The binder covers a patch on a cupin domain-containing protein from Pseudomonadota: an exposed strand bearing both charged and hydrophobic side chains, the loops around it, and a phenylalanine on a nearby helix. Nothing here was measured; all structures and effects on binding are computed predictions.

Target sequence: MAGTVNWQTSGVKVVRAHSIQSAMLGPTGMGRATAFDFAGTGGRETWIGAVTLQPGWKTGAHHHGRHEVAVYVVKGRGQIRWGERLEFASEVNPGDFAYFAPYVPHQELNLSNDATLDFVVVRSDNERIAIDLDVVPAEQSGKS

Starting binder, 84 residues: SLKRIQISELFNFIKELYGITDPKKVEEKVSKVGKFLADAYGADRLLDVEVKKGIAYLTAQKKNKIYYFKVDTKKEELKLLRVR

Here is the predicted structure of the unmutated complex.
């Protein structure tokens, strides 16, 4: 029906910061909350979420299958490691963007002892894939 | 393509997904996980596949509802955690 869409109640959905913050009150050193996806907002092509790592925490080594992933650093000081043995590394700071190619093995670390690392994650598809890997980071193999 | 995927095959796909990076193998097995949910539960769309050692979390849409599953490959269990 032409002209019958009610844009007052559709088309734009604002996800409020406090609802994200409440969803991230999980029990561990890493909080993860979906900002929007198909389930919450009806989006078919895009997923966006927020991640917080507590001081000194790190993710496990993993990849996201065929999806491209992008990250925007909101707060904190982090490190991204990547490669088959996590042998490559780059620091990331507020305002930085990071791109993760399909299948790239990687890990995120909070380099701060007293501040959270907060970043936004965007995936190229609303079908999340996360595959854990059993990788010993190169730094750990050399520091025993 | 006309064969239904059985629950025992789901457990094998999940075990095989853990720790692999080969694009063709990952895509093939993820696709088969989605087909299992379509065959067994009538799922319209696979929304999330998270694979950990011995465990996976799957999310699927069926009509207007979202179904959240946990797979335990050691216990060979598929558990519905919630519907939203």
């Amino acid at each position: 029906m032409a002209g019958t869409v009610n844009w007052q109640t559709s088309g734009v959905k604002v996800v409020r910061a406090h609802s994200i913050q409440s969803a991230m009150l999980g029990p561990t050193g890493m909080g993860r909350a979906t900002a929007f996806d198909f389930a919450g907002t009806g989006g078919r092509e895009t997923w966006i979420g927020a991640v917080t790592l507590q001081p000194g925490w790190k993710t496990g080594a993993h990849h996201h299958g065929r999806h491209e992933v992008a990250v925007y650093v909101v707060k904190g000081r982090g490190q991204i490691r990547w490669g088959e043995r996590l042998e490559f590394a780059s620091e990331v700071n507020p305002g930085d963007f990071a791109y993760f190619a399909p299948y790239v093995p990687h890990q995120e670390l909070n380099l701060s002892n007293d501040a959270t690392l907060d970043f936004v994650v965007v995936r190229s598809d609303n079908e999340r894939i996360a595959i854990d890997l059993d990788v010993v980071p190169a730094e750990q193999s050399g520091k025993s | 393509s006309l064969k239904r995927i059985q629950i025992s095959e789901l457990f094998n796909f999940i075990k095989e997904l853990y720790g692999i990076t080969d694009p063709k193998k990952v895509e093939e097995k993820v696709s088969k996980v989605g087909k299992f949910l379509a065959d067994a539960y009538g799922a319209d769309r696979l929304l999330d596949v998270e694979v950990k050692k011995g465990i996976a979390y799957l999310t699927a849409q069926k009509k207007n509802k979202i179904y959240y599953f946990k797979v335990d490959t050691k216990k060979e269990e598929l558990k519905l955690l919630r519907v939203r």

Strand 1 of this minibinder pairs with the target strand through backbone hydrogen bonds to target R128, A130 and D132. Its helix 2 and the preceding loop reach target H63, R66 and Y103. Each round edits the current lead, meaning the best binder design so far, and is compared with it.

## Round 1: P23L

What happens when P23L replaces a proline in helix 2?

Result: The edit is predicted to diminish binding and is dropped. P23 rests against target Y103, whereas the variant cannot be placed reliably. Proline's compact ring may suit that aromatic surface better than branched leucine.

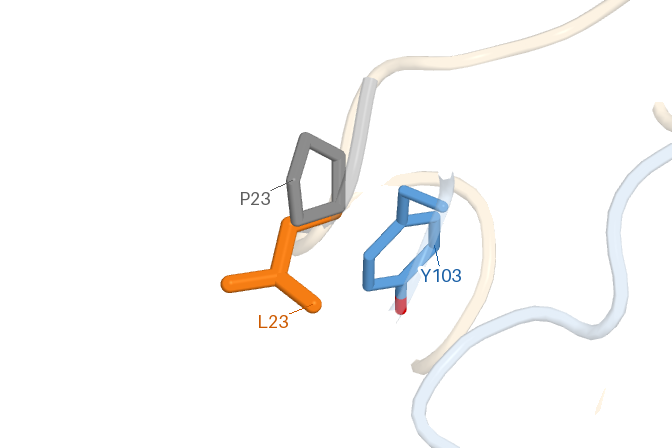
P23L beside target Y103, with the old side chain gray, the new one orange and the target blue. Throughout, dashed lines are the polar contacts of just the one model drawn; the discussion ignores those that don't recur across predictions.

## Round 2: L17A

How does shortening a helix 1 side chain with L17A affect the design?

Result: The variant is a poorer predicted binder, so L17 stays. Leucine makes a hydrophobic contact with target I131. Alanine may lose that contact or loosen the binder's own packing, though its position is uncertain.

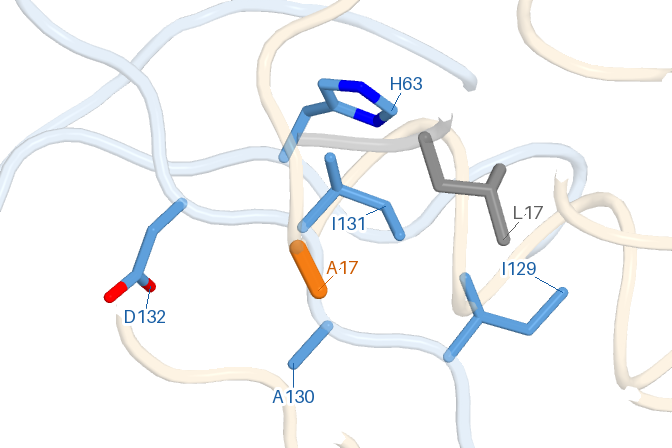
L17A overlaid on the earlier pose, near target H63, I129 and I131.

## Round 3: L47E+I66V

What follows from L47E+I66V, in strands 1 and 3?

Result: The pair is predicted to be harmful and is discarded. The L47 backbone bonds to target R128, and I66 touches target A39. With no dependable model of the variant complex, neither the added charge nor the smaller side chain can be singled out.

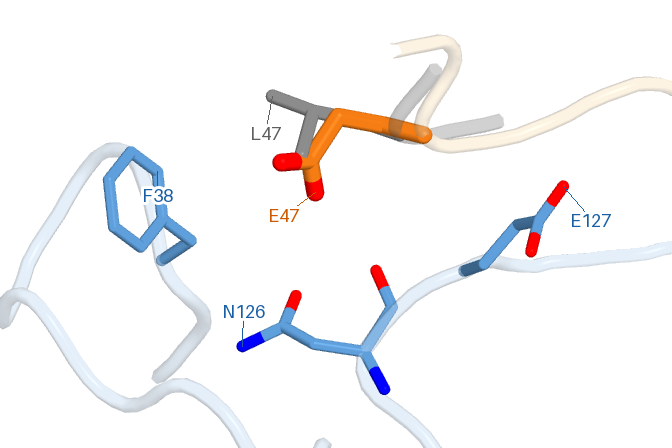
L47E overlaid on the earlier pose, near target F38, N126 and E127.

## Round 4: Q61W

How does a large aromatic residue, Q61W, fare on strand 2?

Result: The modelled interface deteriorates, and Q61 remains. Glutamine lies against target F38. Tryptophan could in principle stack on that ring, but no trustworthy arrangement emerges, perhaps because it is too bulky.

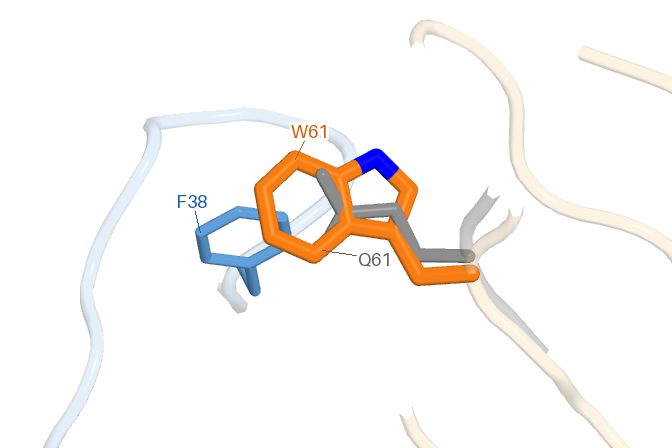
Q61W overlaid on the earlier pose, beside target F38.

## Round 5: L47N+R84I

What does L47N+R84I do, changing strand 1 and the end of strand 4?

Result: It is predicted to be damaging, leaving the start as the current lead. L47 bonds to target R128 through its backbone, which asparagine could also do, and R84 has no consistent target partner. The variant's placement is unresolved, and these contacts do not explain the loss.

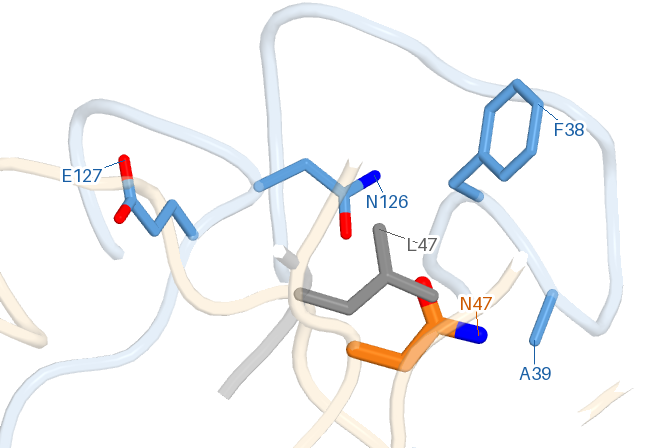
L47N overlaid on the earlier pose, near target F38, A39, N126 and E127.

## Round 6: L47K+V49L

How does strand 1 respond to L47K+V49L?

Result: The pair is predicted to boost binding, and this variant becomes the current lead. Both positions keep their backbone bonds to target R128, and position 49 its bond to target A130. K47 adds a hydrogen bond to the backbone of target N126. Lysine's reach and leucine's extra hydrophobic bulk may both contribute, but neither edit is tested alone.

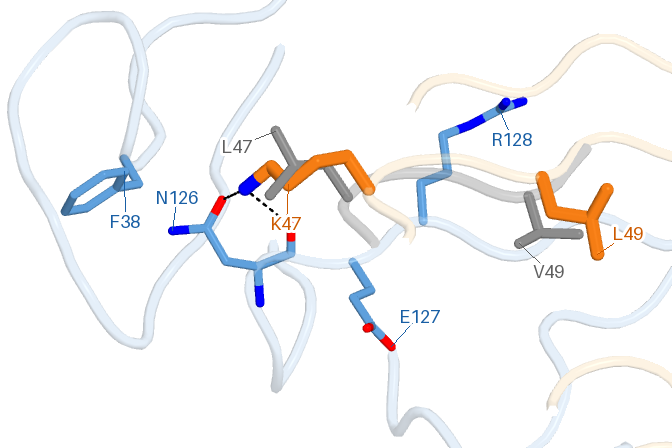
L47K+V49L with target F38, N126, E127 and R128.

## Round 7: L17M+P23L

What is the effect of L17M+P23L, in helices 1 and 2?

Result: This is a far poorer predicted binder, and neither edit is kept. In the current lead, L17 only grazes target I131 while P23 meets target Y103; the variant's contacts are uncertain. P23L was already unfavorable alone, but methionine's share of the loss is unknown.

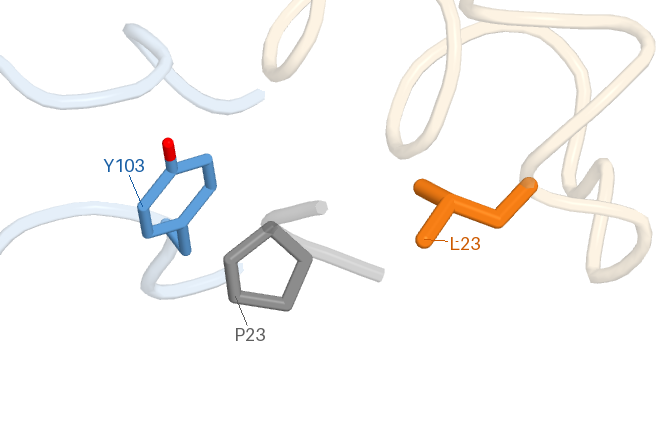
P23L overlaid on the earlier pose, beside target Y103.

## Round 8: E27L

What happens when E27L removes a charge from helix 2?

Result: Binding is predicted to diminish, so E27 stays. Glutamate lies against target R66 and hydrogen-bonds to target Y103. The variant has no clear docking position, plausibly because leucine can neither accept that bond nor complement arginine's charge.

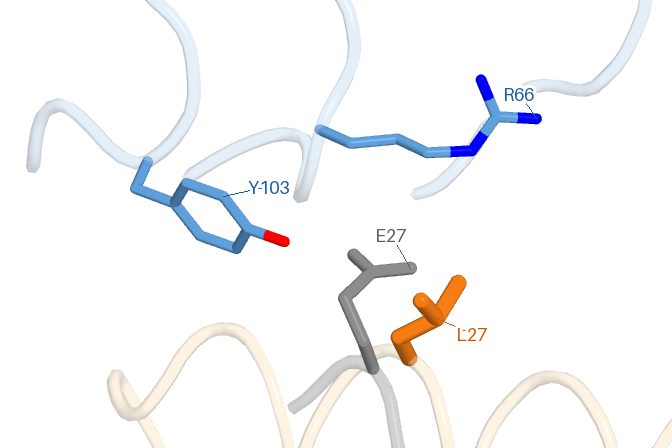
E27L with target R66 and Y103.

## Round 9: D48W

How does D48W, on strand 1, compare with the current lead?

Result: The modelled interface deteriorates sharply, and the edit is rejected. D48 sits against target R128, while the tryptophan variant cannot be positioned with confidence. A small acid probably suits this positive neighbor better than a large neutral ring.

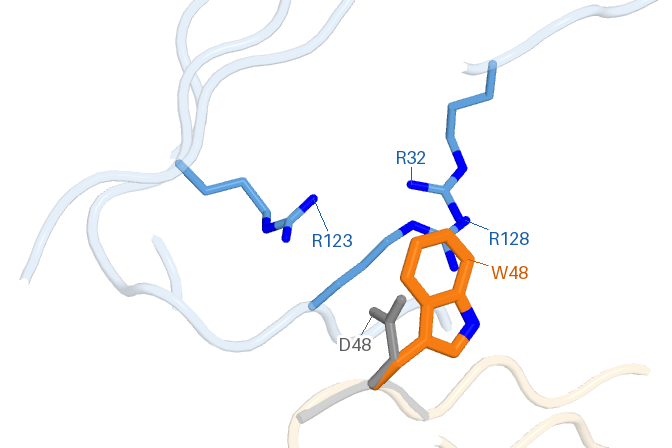
D48W overlaid on the earlier pose, near target R32, R123 and R128.

## Round 10: P23G+V83I

What comes of P23G+V83I, in helix 2 and strand 4?

Result: The combination is predicted to be harmful and is set aside. P23 contacts target Y103, V83 has no lasting target contact, and the new complex is poorly defined. Glycine may sacrifice proline's packing and rigidity, although V83I could also matter.

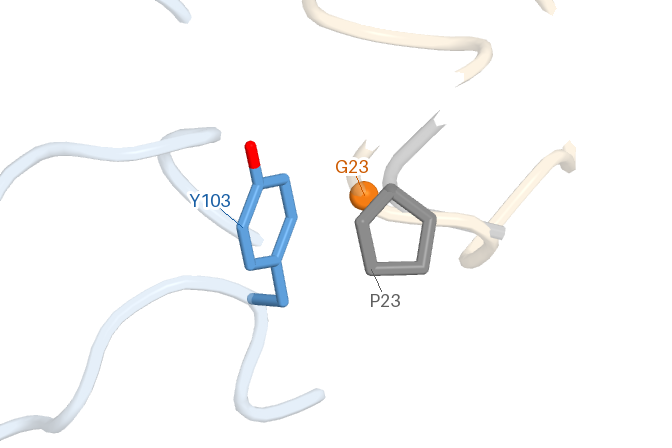
P23G beside target Y103.

## Round 11: Q61F

How does a single aromatic ring, Q61F, do on strand 2?

Result: The variant is a poorer predicted binder, and glutamine stays. Its contact with target F38 has no reliably modelled replacement. Together with Q61W, this suggests the site prefers a flexible polar side chain to a ring.

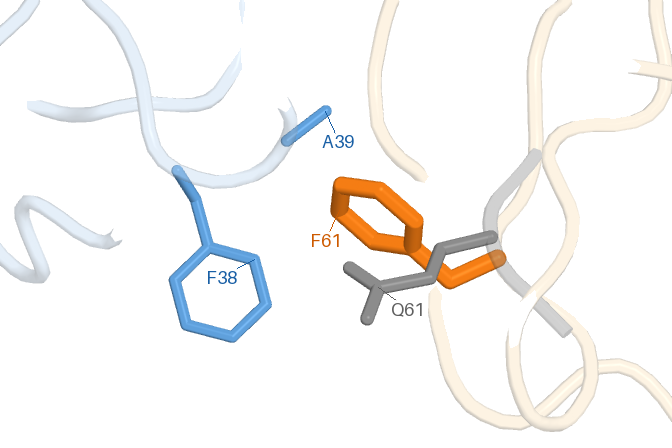
Q61F with target F38 and A39.

## Round 12: Y18F

What changes when Y18F removes a hydroxyl from the loop after helix 1?

Result: The edit is predicted to be harmless but brings no gain, so Y18 stays. Either ring lies against target D132 and D134, suggesting that the hydroxyl contributes little.

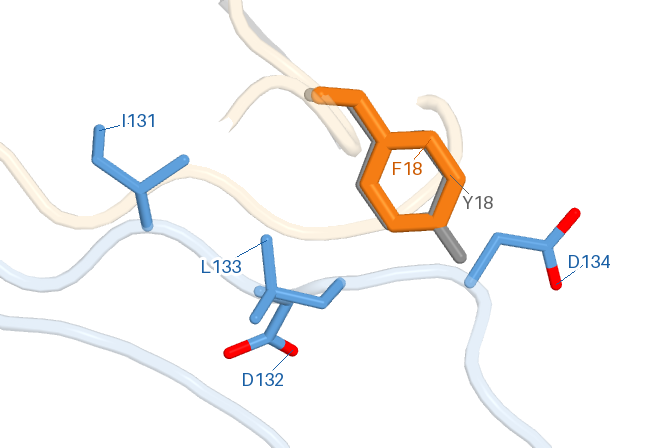
Y18F with target I131, D132, L133 and D134.

## Round 13: T21S

How does the same loop take T21S?

Result: The edit is predicted to be tolerated, about level with the current lead, and is not adopted. Threonine rests on target L133; serine, one methyl smaller, only brushes target H63, E84, Y103 and L133. Binder D48 gains a hydrogen bond to the target R128 backbone, possibly offsetting the lighter packing.

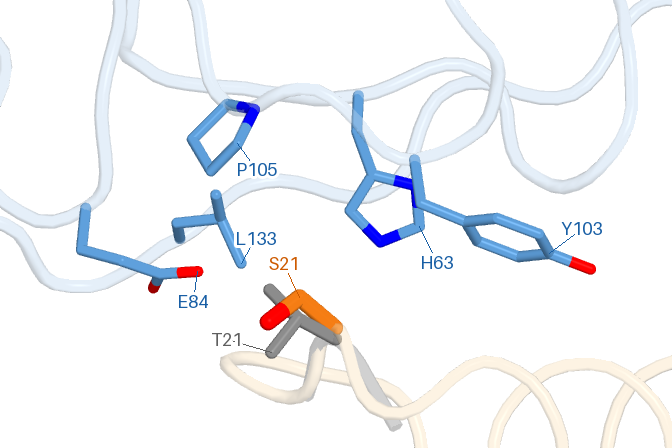
T21S with target H63, E84, Y103, P105 and L133.

## Round 14: G34R

What does G34R do by adding a long, charged side chain to helix 2?

Result: It is predicted to boost binding greatly and joins the current lead. Glycine has no stable target contact, whereas arginine forms a salt bridge with target E127. Binder L46 now also meets target E127, and binder E27 gains a hydrogen bond to the target R66 backbone. These gains apparently outweigh placing R34 near the like charge of target R66.

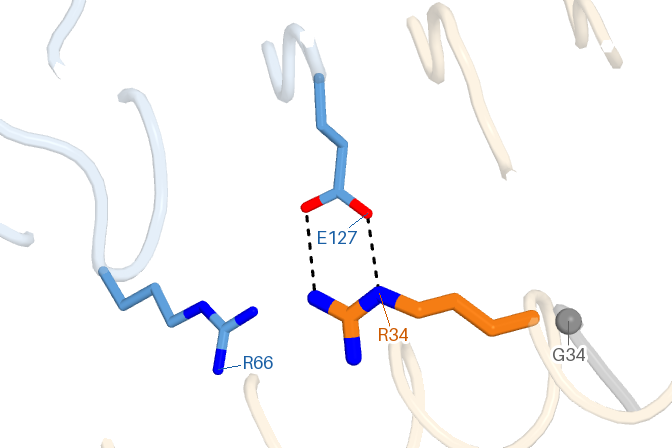
G34R with target R66 and E127.

## Round 15: I20Q

What follows when I20Q makes a loop residue polar?

Result: The edit is predicted to be advantageous and is carried forward. Both residues make the same backbone hydrogen bond to target H63, so the contacts do not explain the gain.

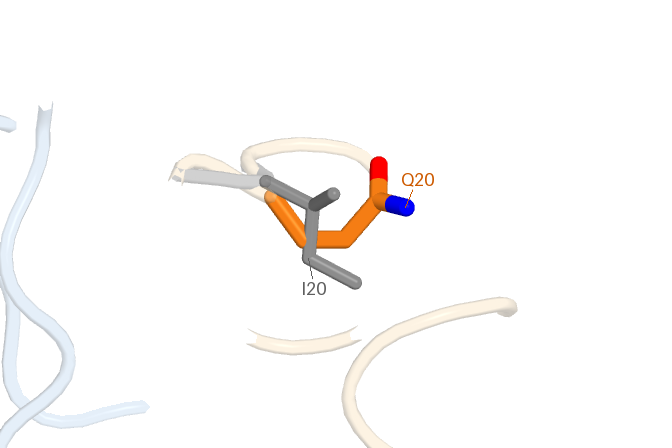
I20Q, with no target residue close enough to be drawn.

## Round 16: R45W

How does R45W, on strand 1, affect the design?

Result: Predicted binding is essentially unchanged, and R45 stays. Arginine leans on target F38, while tryptophan leans on target N126 instead, apparently trading one contact for another of similar worth.

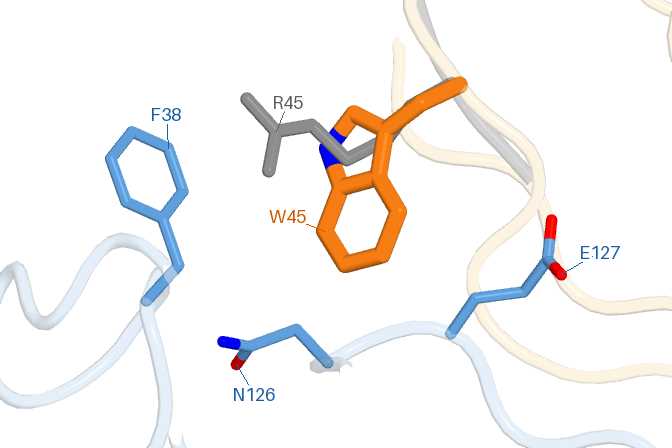
R45W with target F38, N126 and E127.

## Round 17: D48Y

What does a polar aromatic residue, D48Y, do on strand 1?

Result: It is predicted to be damaging, so D48 remains. Tyrosine still touches target R128, but a hydrogen bond replaces aspartate's salt bridge. A new contact between binder E50 and target A130 does not appear to compensate. As with D48W, lost charge or added bulk may be responsible.

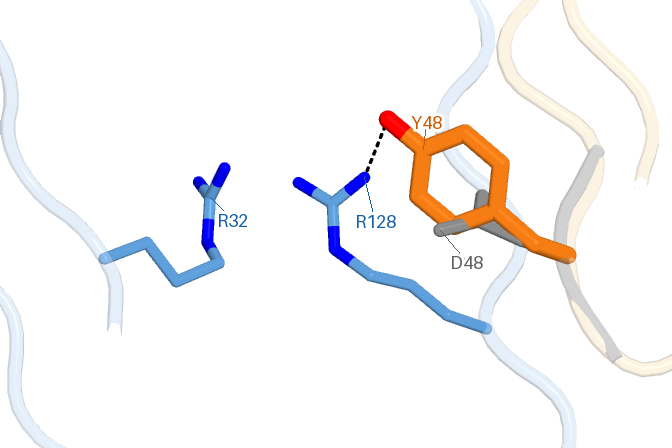
D48Y with target R32 and R128.

## Round 18: V51R

What happens when V51R puts a charge farther along strand 1?

Result: The edit is predicted to diminish binding severely and is dropped. V51 presses against target I131 while its backbone bonds to target A130 and D132. The variant has no reliable bound arrangement; a long, charged side chain probably disrupts this hydrophobic contact and the strand pairing around it.

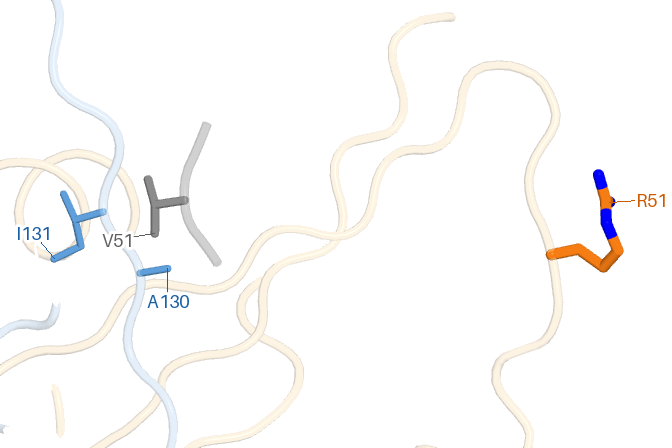
V51R overlaid on the earlier pose, near target A130 and I131.

## What the target wants

The best design carries I20Q+G34R+L47K+V49L. It is a far better predicted binder than the start, with a confidently modelled interface.

Final sequence: SLKRIQISELFNFIKELYGQTDPKKVEEKVSKVRKFLADAYGADRLKDLEVKKGIAYLTAQKKNKIYYFKVDTKKEELKLLRVR

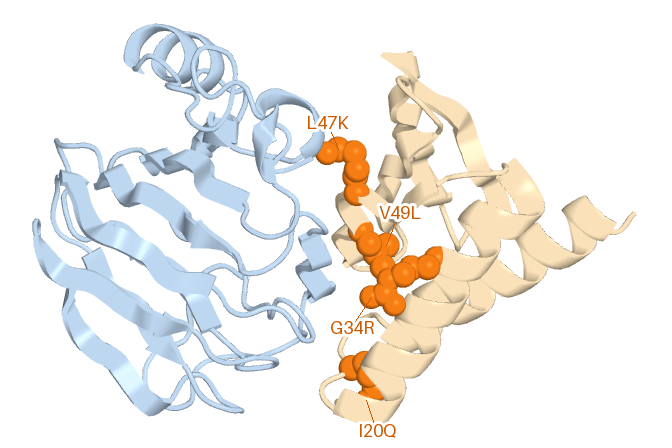
The final complex, with the target pale blue, the binder pale orange and side chains that differ from the start as orange spheres.

The predictions favor a binder strand paired with target R128 to D132 through the backbones of binder positions 47, 49 and 51. Hydrophobic side chains suit positions 49 and 51, which meet target I129 and I131 in the final design. Complementary charges surround them: binder E27 pairs with target R66, R34 with target E127, K47 with target D37, D48 with target R128, and K52 with target D132.

Elsewhere on the binder, the predictions favor proline at 23 against target Y103, leucine at 17 and glutamine at 20, while positions 18, 21 and 45 tolerate the replacements tried. They argue against aromatic rings at 48 or 61, leucine in place of the acid at 27, replacing the proline at 23, and arginine at the hydrophobic position 51.